# Binder notes: a nanobody against the FliL strand edge and its basic helix

The site poses a mixed chemical problem. A helix offers mostly positive charge, with a few acids and a methionine among the basic side chains. Beside it runs a strand with exposed backbone and greasy side chains, ending in a tyrosine at the chain terminus. A binder has to satisfy charge, grease and backbone hydrogen bonds at once.

The target is FliL, a flagellar protein from Methylococcaceae; FliL proteins are associated with the flagellar motor. The binder is a nanobody. Structures and binding outcomes alike were computed from modelled interfaces, not measured.

Target sequence: MRLSVLLLSFLLMSSWAYANEGSSSGEGGMEYLEITPKITVNLAEPRSYLLVNVQLLAEGPKAVEKLKKHMPAIKHELIMLLSGRSTDSIQTMEQREALRKETAAAIKKTLEHYEDSDGFRDAFFSEFLINY

Starting nanobody: QVKLEESGGGSVQAGGSLRLSCAASGHIYDIRMMGWFRQVPGKEREGVARIKVKYGTTWYADSVRDRFTISQDNAKNTVYLQMNSLKLEDTAIYYCTLEMAVSPSRRGILDVWGQGTQVTVSS

Predicted complex (target, then binder):
């Protein structure tokens, strides 16, 4: 049903993106921006680490550009937020969802510091790997 | 690496049905759980349904109990969400999620999330 996503969720298919499936979110709609490379931090226990693939959800191309502009500050905040946590504090799906919410809030606060938070909507972990 | 691909989203009138699919591919070792979350723009993401792959044990959010059914096809590393009696409030982006063990020789947990598929329910 690739065509159904194109037609029914947005009648203003301006020219291309959504009609071409999968890559059409840039028409003033929601767009994901992947933080690359994946973030790796040490956890509290010896030889344990966390690797996350973070996706930022933004509405509109201006919001995407602001995220790119502040990417170094965002990455720094994420490293500080995630480093040194105990593996016990991120074991359950509920604990990991709480950390995701905290991450999204920290990114928003960083953007607000620069007065560039308009259009930022959320952050997601597309991959969350605990190795211990 | 492990990837999740959702499909089956779209628009439907209230009272209608949709069936979502999510296939896992890549270096799959030992899937413990697969499931679905959803997010309405401006609201927090919420769990919808989960299945423990080995035992077939299911969980449902109260808001979808008796209307949604999660099922699995272990041969294809695929889960399905049958959504019946859809309501306007079911309009959301639906995300597939997977939790698995990292390897037999090392302890660890890997969570993977799909990109989401839009479900729109209209009156």
């Amino acid at each position: 049903m690739r065509l159904s996503v194109l037609l029914l969720s947005f009648l203003l298919m301006s020219s291309w993106a959504y009609a071409n499936e999968g890559s059409s979110s840039g028409e003033g709609g929601m767009e994901y921006l992947e933080i690359t490379p994946k973030i790796t931090v040490n956890l509290a226990e010896p030889r344990s680490y966390l690797l996350v693939n973070v996706q930022l959800l933004a509405e509109g191309p201006k919001a995407v550009e602001k995220l790119k502009k502040h990417m170094p500050a965002i990455k720094h905040e994420l490293i500080m937020l995630l480093s040194g946590r105990s593996t016990d504090s991120i074991q359950t799906m509920e604990q990991r969802e709480a950390l995701r919410k905290e991450t999204a809030a920290a990114i928003k606060k960083t953007l607000e510091h620069y007065e560039d938070s308009d259009g930022f909507r959320d952050a997601f972990f597309s991959e969350f790997l605990i190795n211990y | 690496q492990v990837k999740l691909e959702e499909s089956g989203g779209g628009s439907v009138q209230a009272g209608g049905s949709l069936r979502l699919s999510c296939a896992a591919s890549g270096h799959i070792y030992d899937i413990r759980m697969m499931g679905w979350f959803r997010q309405v723009p401006g609201k927090e993401r919420e769990g919808v349904a989960r299945i423990k792959v080995k035992y077939g044990t299911t969980w449902y959010a109260d808001s979808v109990r008796d209307r949604f059914t999660i099922s699995q096809d272990n041969a294809k590393n695929t889960v399905y969400l049958q959504m019946n009696s859809l309501k306007l409030e079911d309009t959301a982006i639906y995300y597939c999620t997977l939790e698995m063990a990292v390897s037999p020789s090392r302890r660890g947990i890997l969570d993977v999330w799909g990109q989401g598929t839009q479900v729109t329910v209209s009156s």

Numbering is sequential along each chain, not an antibody scheme. In the starting model, the binder's CDR3 loop did most of the work. Its Glu99 and Asp111 formed salt bridges with target Arg96, Ile109 and Asp111 paired through their backbones with target Ile130 and Phe128, and Leu110 lay against target Glu127 and Leu129. Framework residue Glu44 formed a salt bridge with target Lys101, while Met33, Phe37 and Arg50 contacted target Met93. This design was the first running best.

1. The combined effect of Arg107Val and Leu110Ile on target engagement was predicted to be strongly reduced relative to the running best, which stayed in place. Both positions are in CDR3. Arg107 had rested on target Tyr132, and Leu110 on target Glu127 and Leu129. The variant gave no reliable interface model, so its new contacts are unknown. Valine's loss of charge and length at 107 may have hurt, but the two mutations cannot be separated.

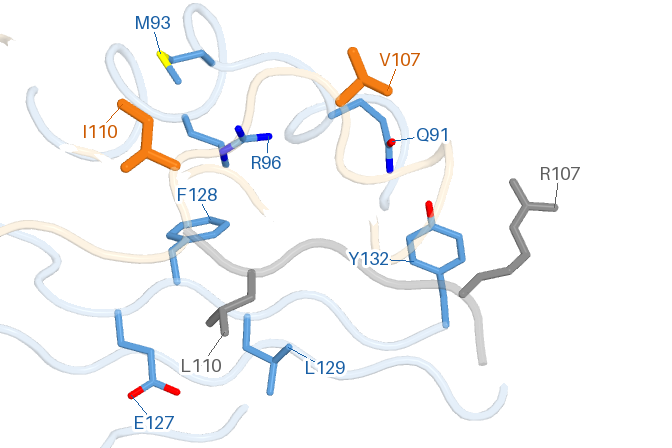
Arg107Val and Leu110Ile laid onto the earlier pose, with old side chains gray, new ones orange and target residues, including Glu127, Leu129 and Tyr132, blue. Throughout, dashed lines are the polar contacts of just the one model drawn; a bond that most other predictions lack is treated as absent in the text.

2. Arg106Glu was evaluated for its effect on binding to the target, and the predicted call was neutral; the mutation was not adopted. Arg106, in CDR3, had hydrogen-bonded to target Asn131. Glutamate made no lasting contact, and the binder's Arg50 also lost its packing against target Met93. The original hydrogen bond probably contributed little, since even a reversal of charge was tolerated.

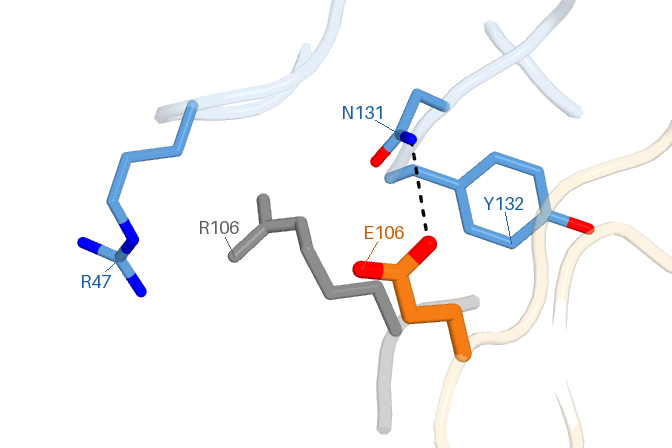
Arg106Glu near target Arg47, Asn131 and Tyr132.

3. Versus the running best, Arg107Met was predicted to bind worse, and it was dropped. The starting arginine lay against target Tyr132. No trustworthy pose emerged for the methionine, so the replacement contact cannot be described. Methionine is long and flexible but uncharged, which suggests that reach alone was not enough at this position and that positive charge helped.

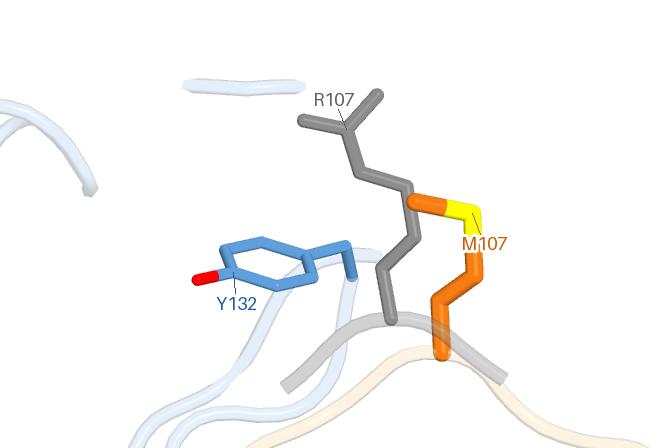
Arg107Met beside target Tyr132.

4. Introducing Val102Met and Arg107Ser into the binder decreased its predicted affinity for the target, so the running best was unchanged. Val102, also in CDR3, had only grazed target Leu129, Ile130 and Asn131, whereas Arg107 packed against target Tyr132. The new interface was not modelled with confidence. Serine is short and uncharged, a plausible handicap at 107, but the contribution of Met102 is unresolved.

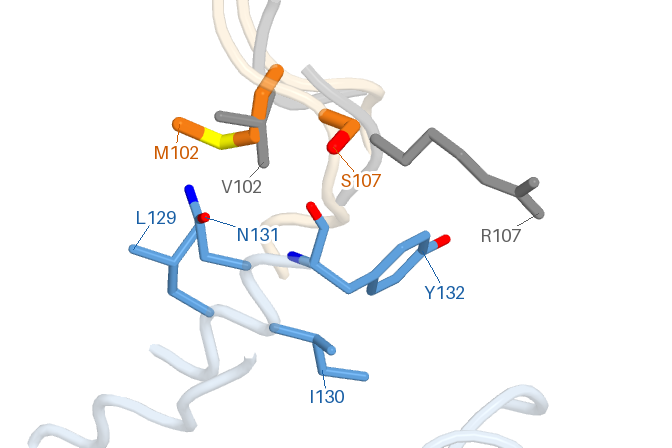
Val102Met and Arg107Ser near target Leu129, Ile130, Asn131 and Tyr132.

5. The effect of Glu99Asp on target engagement was predicted to be reduced relative to the running best, and the mutation was discarded. Glu99 sits in CDR3 and formed a salt bridge with target Arg96. Whether aspartate kept that bridge is unclear, because the model was unreliable. Aspartate has the same charge on a shorter side chain, so negative charge by itself may not be sufficient here.

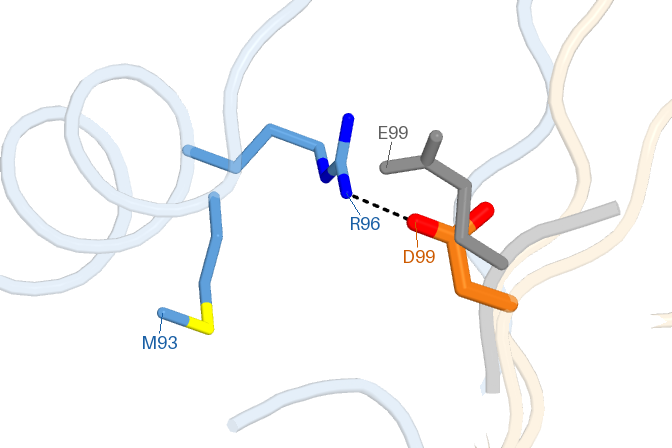
Glu99Asp near target Met93 and Arg96.

6. Arg107Lys and Ile109Leu were evaluated together for their effect on binding to the target, and the predicted call was favorable; the pair was carried forward. Lys107 still lay on target Tyr132, and Leu109 kept both its packing against target Gln91 and Ile130 and its backbone pairing with Ile130. The pose shifted, and framework contacts from Gln39 to target Asp122, Tyr95 to target Tyr32 and Trp113 to target Ser126 were lost or weakened. The listed contacts therefore do not explain the gain, although both swaps preserved the chemical character of the side chain. Neither can be credited alone.

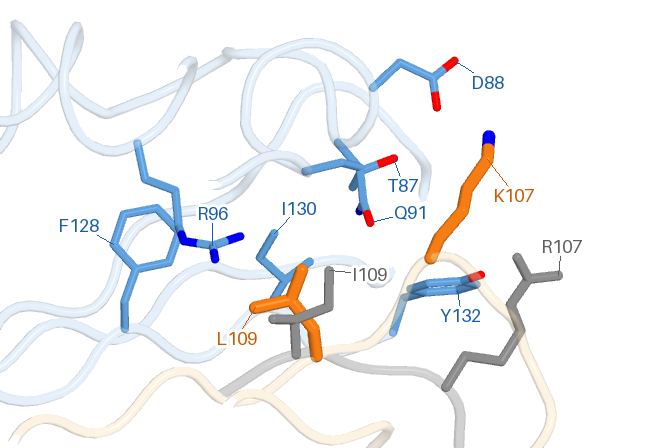
Arg107Lys and Ile109Leu near target residues including Asp88, Gln91, Ile130 and Tyr132.

7. Versus the running best, the double variant Gly108Val and Leu109Arg was predicted to bind far worse, and it was rejected. Gly108 had lightly touched target Ile130 and Tyr132, while Leu109 packed against target Gln91 and Ile130. No dependable model showed what replaced these contacts. Putting a charged arginine where a greasy side chain had met Ile130 is a likely problem, but Val108 may share the blame.

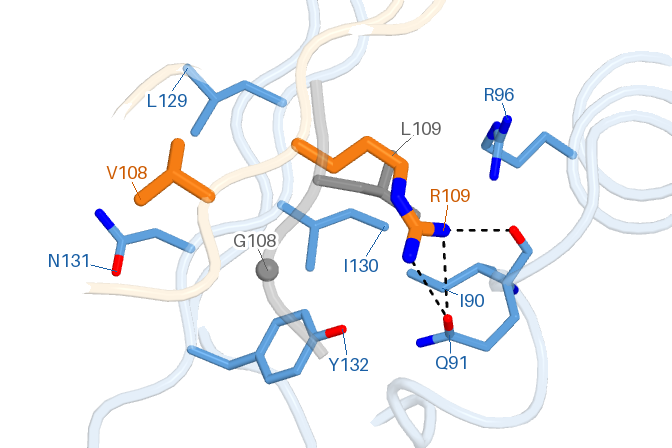
Gly108Val and Leu109Arg near target residues including Gln91, Leu129, Ile130 and Tyr132.

8. Introducing Asp111Glu into the binder increased its predicted affinity for the target, and Glu111 joined the running best. This CDR3 position kept its salt bridge and packing with target Arg96, as well as its backbone pairing with target Phe128. The pose shifted, and the binder's Arg45 no longer sat close to the like-charged target Arg100. Glutamate keeps the negative charge on a longer side chain, which may suit Arg96 better.

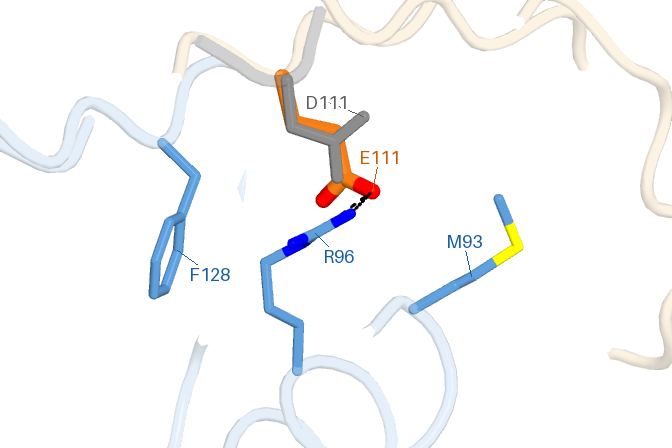
Asp111Glu near target Met93, Arg96 and Phe128.

9. The effect of Glu111Arg on target engagement was predicted to be strongly reduced relative to the running best, which kept its glutamate. Glu111 had bridged to target Arg96 and paired through its backbone with target Phe128. The arginine variant produced no reliable pose. The simplest inference is charge repulsion: a positive side chain was placed where an acid had faced a positive one.

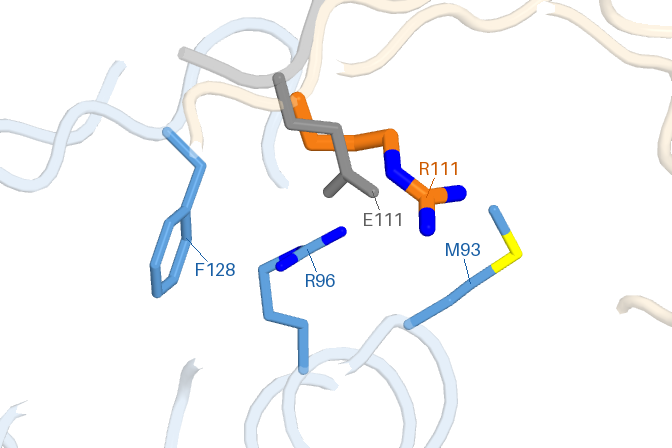
Glu111Arg laid onto the earlier pose near target Met93, Arg96 and Phe128.

10. Gly108Lys and Leu110Thr were evaluated together for their effect on binding to the target, and the predicted call was strongly unfavorable; neither was kept. Lys108 packed against target Leu129, but Thr110 made only slight contact with target Glu127, Phe128 and Leu129. Elsewhere, Lys107 lost target Tyr132, and Leu109 lost its packing against target Gln91 and Ile130. Threonine's smaller, more polar side chain probably filled the greasy spot poorly, though Lys108 may also have disturbed the loop.

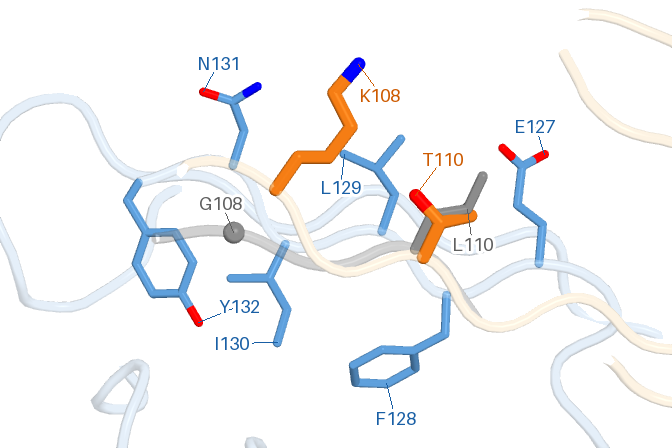
Gly108Lys and Leu110Thr near target residues including Glu127, Leu129, Ile130 and Tyr132.

11. Versus the running best, Gly108Ser was predicted to bind better, and it was carried forward. Glycine had barely reached target Ile130 and Tyr132. The serine side chain hydrogen-bonded to the backbone of target Tyr132, and the binder's Glu44 gained packing against target Lys101 as the pose shifted. A small polar group that adds a hydrogen bond is a reasonable explanation for the gain.

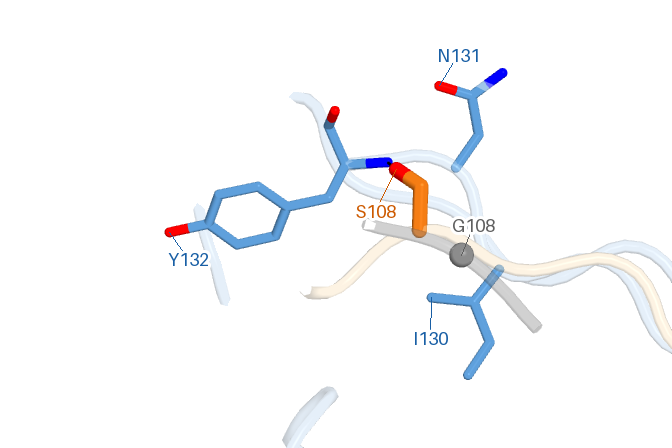
Gly108Ser near target Ile130, Asn131 and Tyr132.

12. Introducing Ser108Val into the binder greatly decreased its predicted affinity for the target, so serine stayed. Valine packed against target Leu129 but lost the side-chain hydrogen bond to the backbone of target Tyr132. The pose also shifted, and the binder's Arg50 lost its contact with target Met93. Valine cannot make a side-chain hydrogen bond, and its new greasy contact apparently did not compensate.

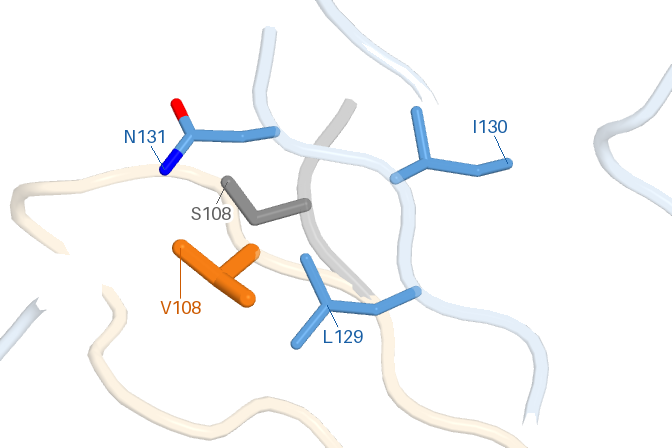
Ser108Val, with the old binder laid onto the new pose, near target Leu129, Ile130 and Asn131.

13. The effect of Glu99Asp with Leu110Met on target engagement was predicted to be strongly reduced relative to the running best, and both were dropped. Asp99 kept the salt bridge with target Arg96 and even packed against it. Met110 still touched target Glu127 but lost target Leu129. That lost greasy contact may have mattered, but the pair leaves each mutation's share unknown.

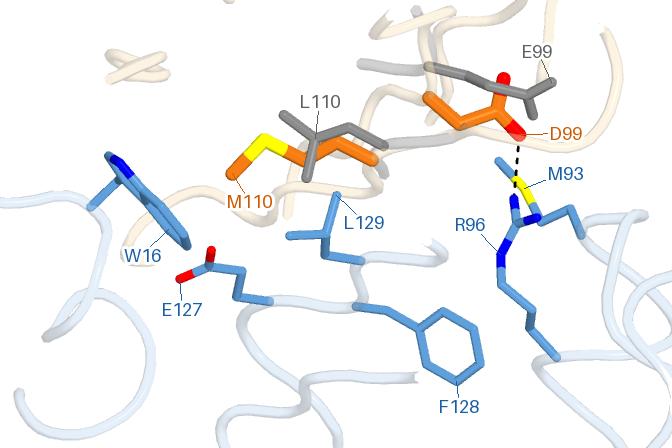
Glu99Asp and Leu110Met near target residues including Arg96, Glu127 and Leu129.

14. Leu110Ile was evaluated for its effect on binding to the target, and the predicted call was strongly unfavorable; leucine was retained. Isoleucine still packed against target Glu127 and Leu129, although the pose shifted. The contacts do not explain so large a loss. The two side chains match in size and greasiness, so their different branching may be what mattered.

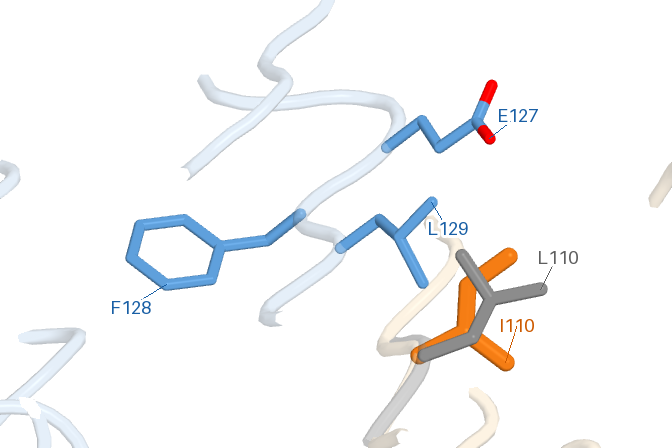
Leu110Ile near target Glu127, Phe128 and Leu129.

15. Versus the running best, Lys107Arg with Ser108Val was predicted to bind far worse, and the pair was rejected. In the running best, Lys107 formed a salt bridge with target Asp88, packed on target Tyr132 and hydrogen-bonded through its backbone to target Gln91. Arg107 instead made backbone and side-chain hydrogen bonds to the backbone of Tyr132, while still packing on it. Val108 again exchanged serine's hydrogen bond for packing on target Leu129, and Arg50 again lost target Met93. Since Val108 alone had fared very poorly, Arg107 cannot be judged here.

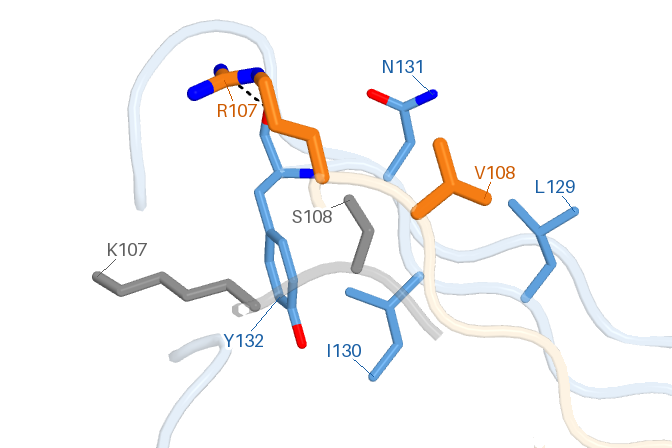
Lys107Arg and Ser108Val, with the old binder laid onto the new pose, near target Leu129, Ile130, Asn131 and Tyr132.

16. Introducing Glu111Tyr into the binder greatly decreased its predicted affinity for the target, and glutamate was kept. Tyrosine hydrogen-bonded to target Arg96, packed on Arg96 and Phe128, and preserved the backbone pairing with Phe128. Ser108 and Trp113 gained contacts with target Asn131 and Phe125, but Leu109 lost its packing on target Ile130. Tyrosine is neutral, so the salt bridge was gone, and the added contacts apparently did not make up for it.

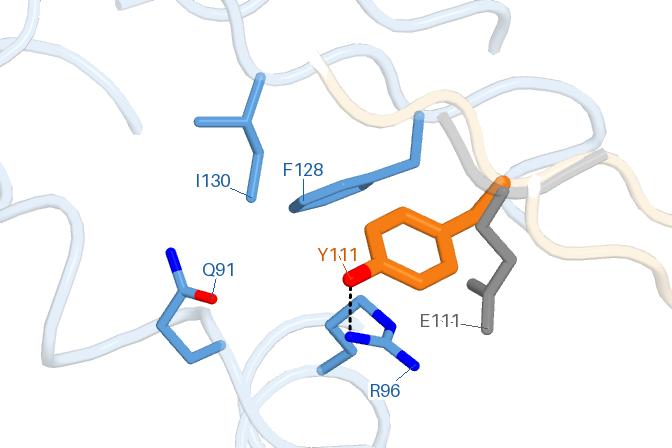
Glu111Tyr near target Gln91, Arg96, Phe128 and Ile130.

17. The effect of Ser105Pro on target engagement was predicted to be strongly reduced relative to the running best, so it was not adopted. Ser105, in CDR3, had only brushed target Tyr132, and proline made no stable contact. The pose shifted, and Arg106 gained a hydrogen bond to target Asn131. These contacts do not account for the loss; proline's rigidity may have disturbed the loop.

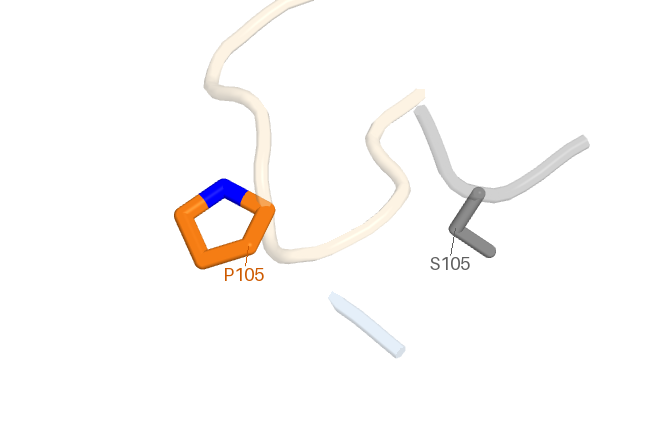
Ser105Pro, with the old binder laid onto the new pose and no target residue close enough to be drawn.

18. Arg106Lys was evaluated for its effect on binding to the target, and the predicted call was neutral; arginine was kept. Both side chains only skimmed target Gln91, despite a shift in pose. They carry the same charge, and with so little contact at stake, a small effect is unsurprising.

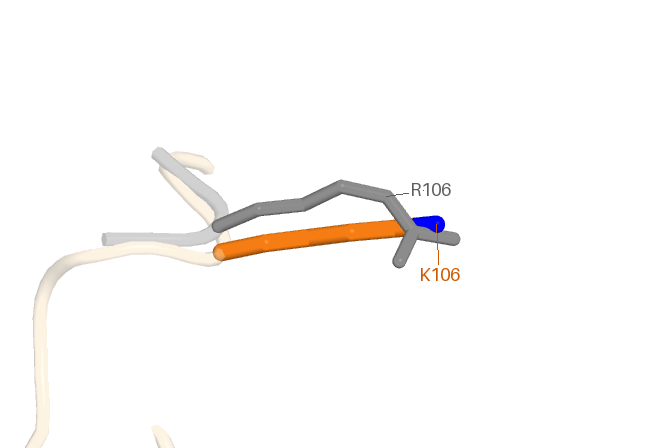
Arg106Lys, with no target residue close enough to be drawn.

The overall best was the running best set by Gly108Ser. It carried Arg107Lys, Gly108Ser, Ile109Leu and Asp111Glu, and it was predicted to bind far better than the starting design.

Final nanobody: QVKLEESGGGSVQAGGSLRLSCAASGHIYDIRMMGWFRQVPGKEREGVARIKVKYGTTWYADSVRDRFTISQDNAKNTVYLQMNSLKLEDTAIYYCTLEMAVSPSRKSLLEVWGQGTQVTVSS

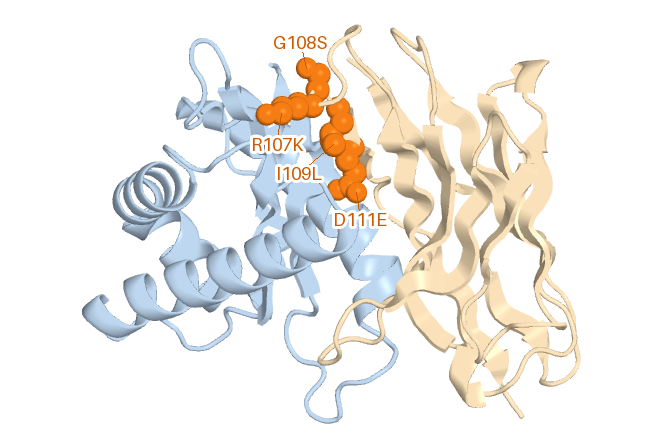
The whole final complex, with the target pale blue, the binder pale orange and the side chains at 107, 108, 109 and 111 as orange spheres.

## What this target wants from a binder

The predictions favor acids facing target Arg96. At 111, glutamate was preferred to aspartate, arginine and tyrosine. At 99, glutamate was the better choice: aspartate alone was predicted to be worse, even though a later model showed that it could still form the salt bridge.

Along the strand, position 110 favors leucine specifically. Isoleucine alone was predicted to be much worse, while methionine and threonine failed only in pairs. Position 109 favors a greasy side chain against target Ile130; leucine arrived with Lys107, and arginine was tried only alongside Val108, so the evidence is less direct.

Near the target's end, 107 favors a long, positive side chain that can lie on Tyr132, with lysine also reaching Asp88. Lysine's advantage over arginine was never isolated. Position 108 favors small, polar serine over glycine, and valine should be avoided.

Position 106 appears tolerant, whereas proline at 105 is best avoided. The framework contacts to target Lys101 and Met93 were never mutated, so keeping them is a cautious default, not a tested rule.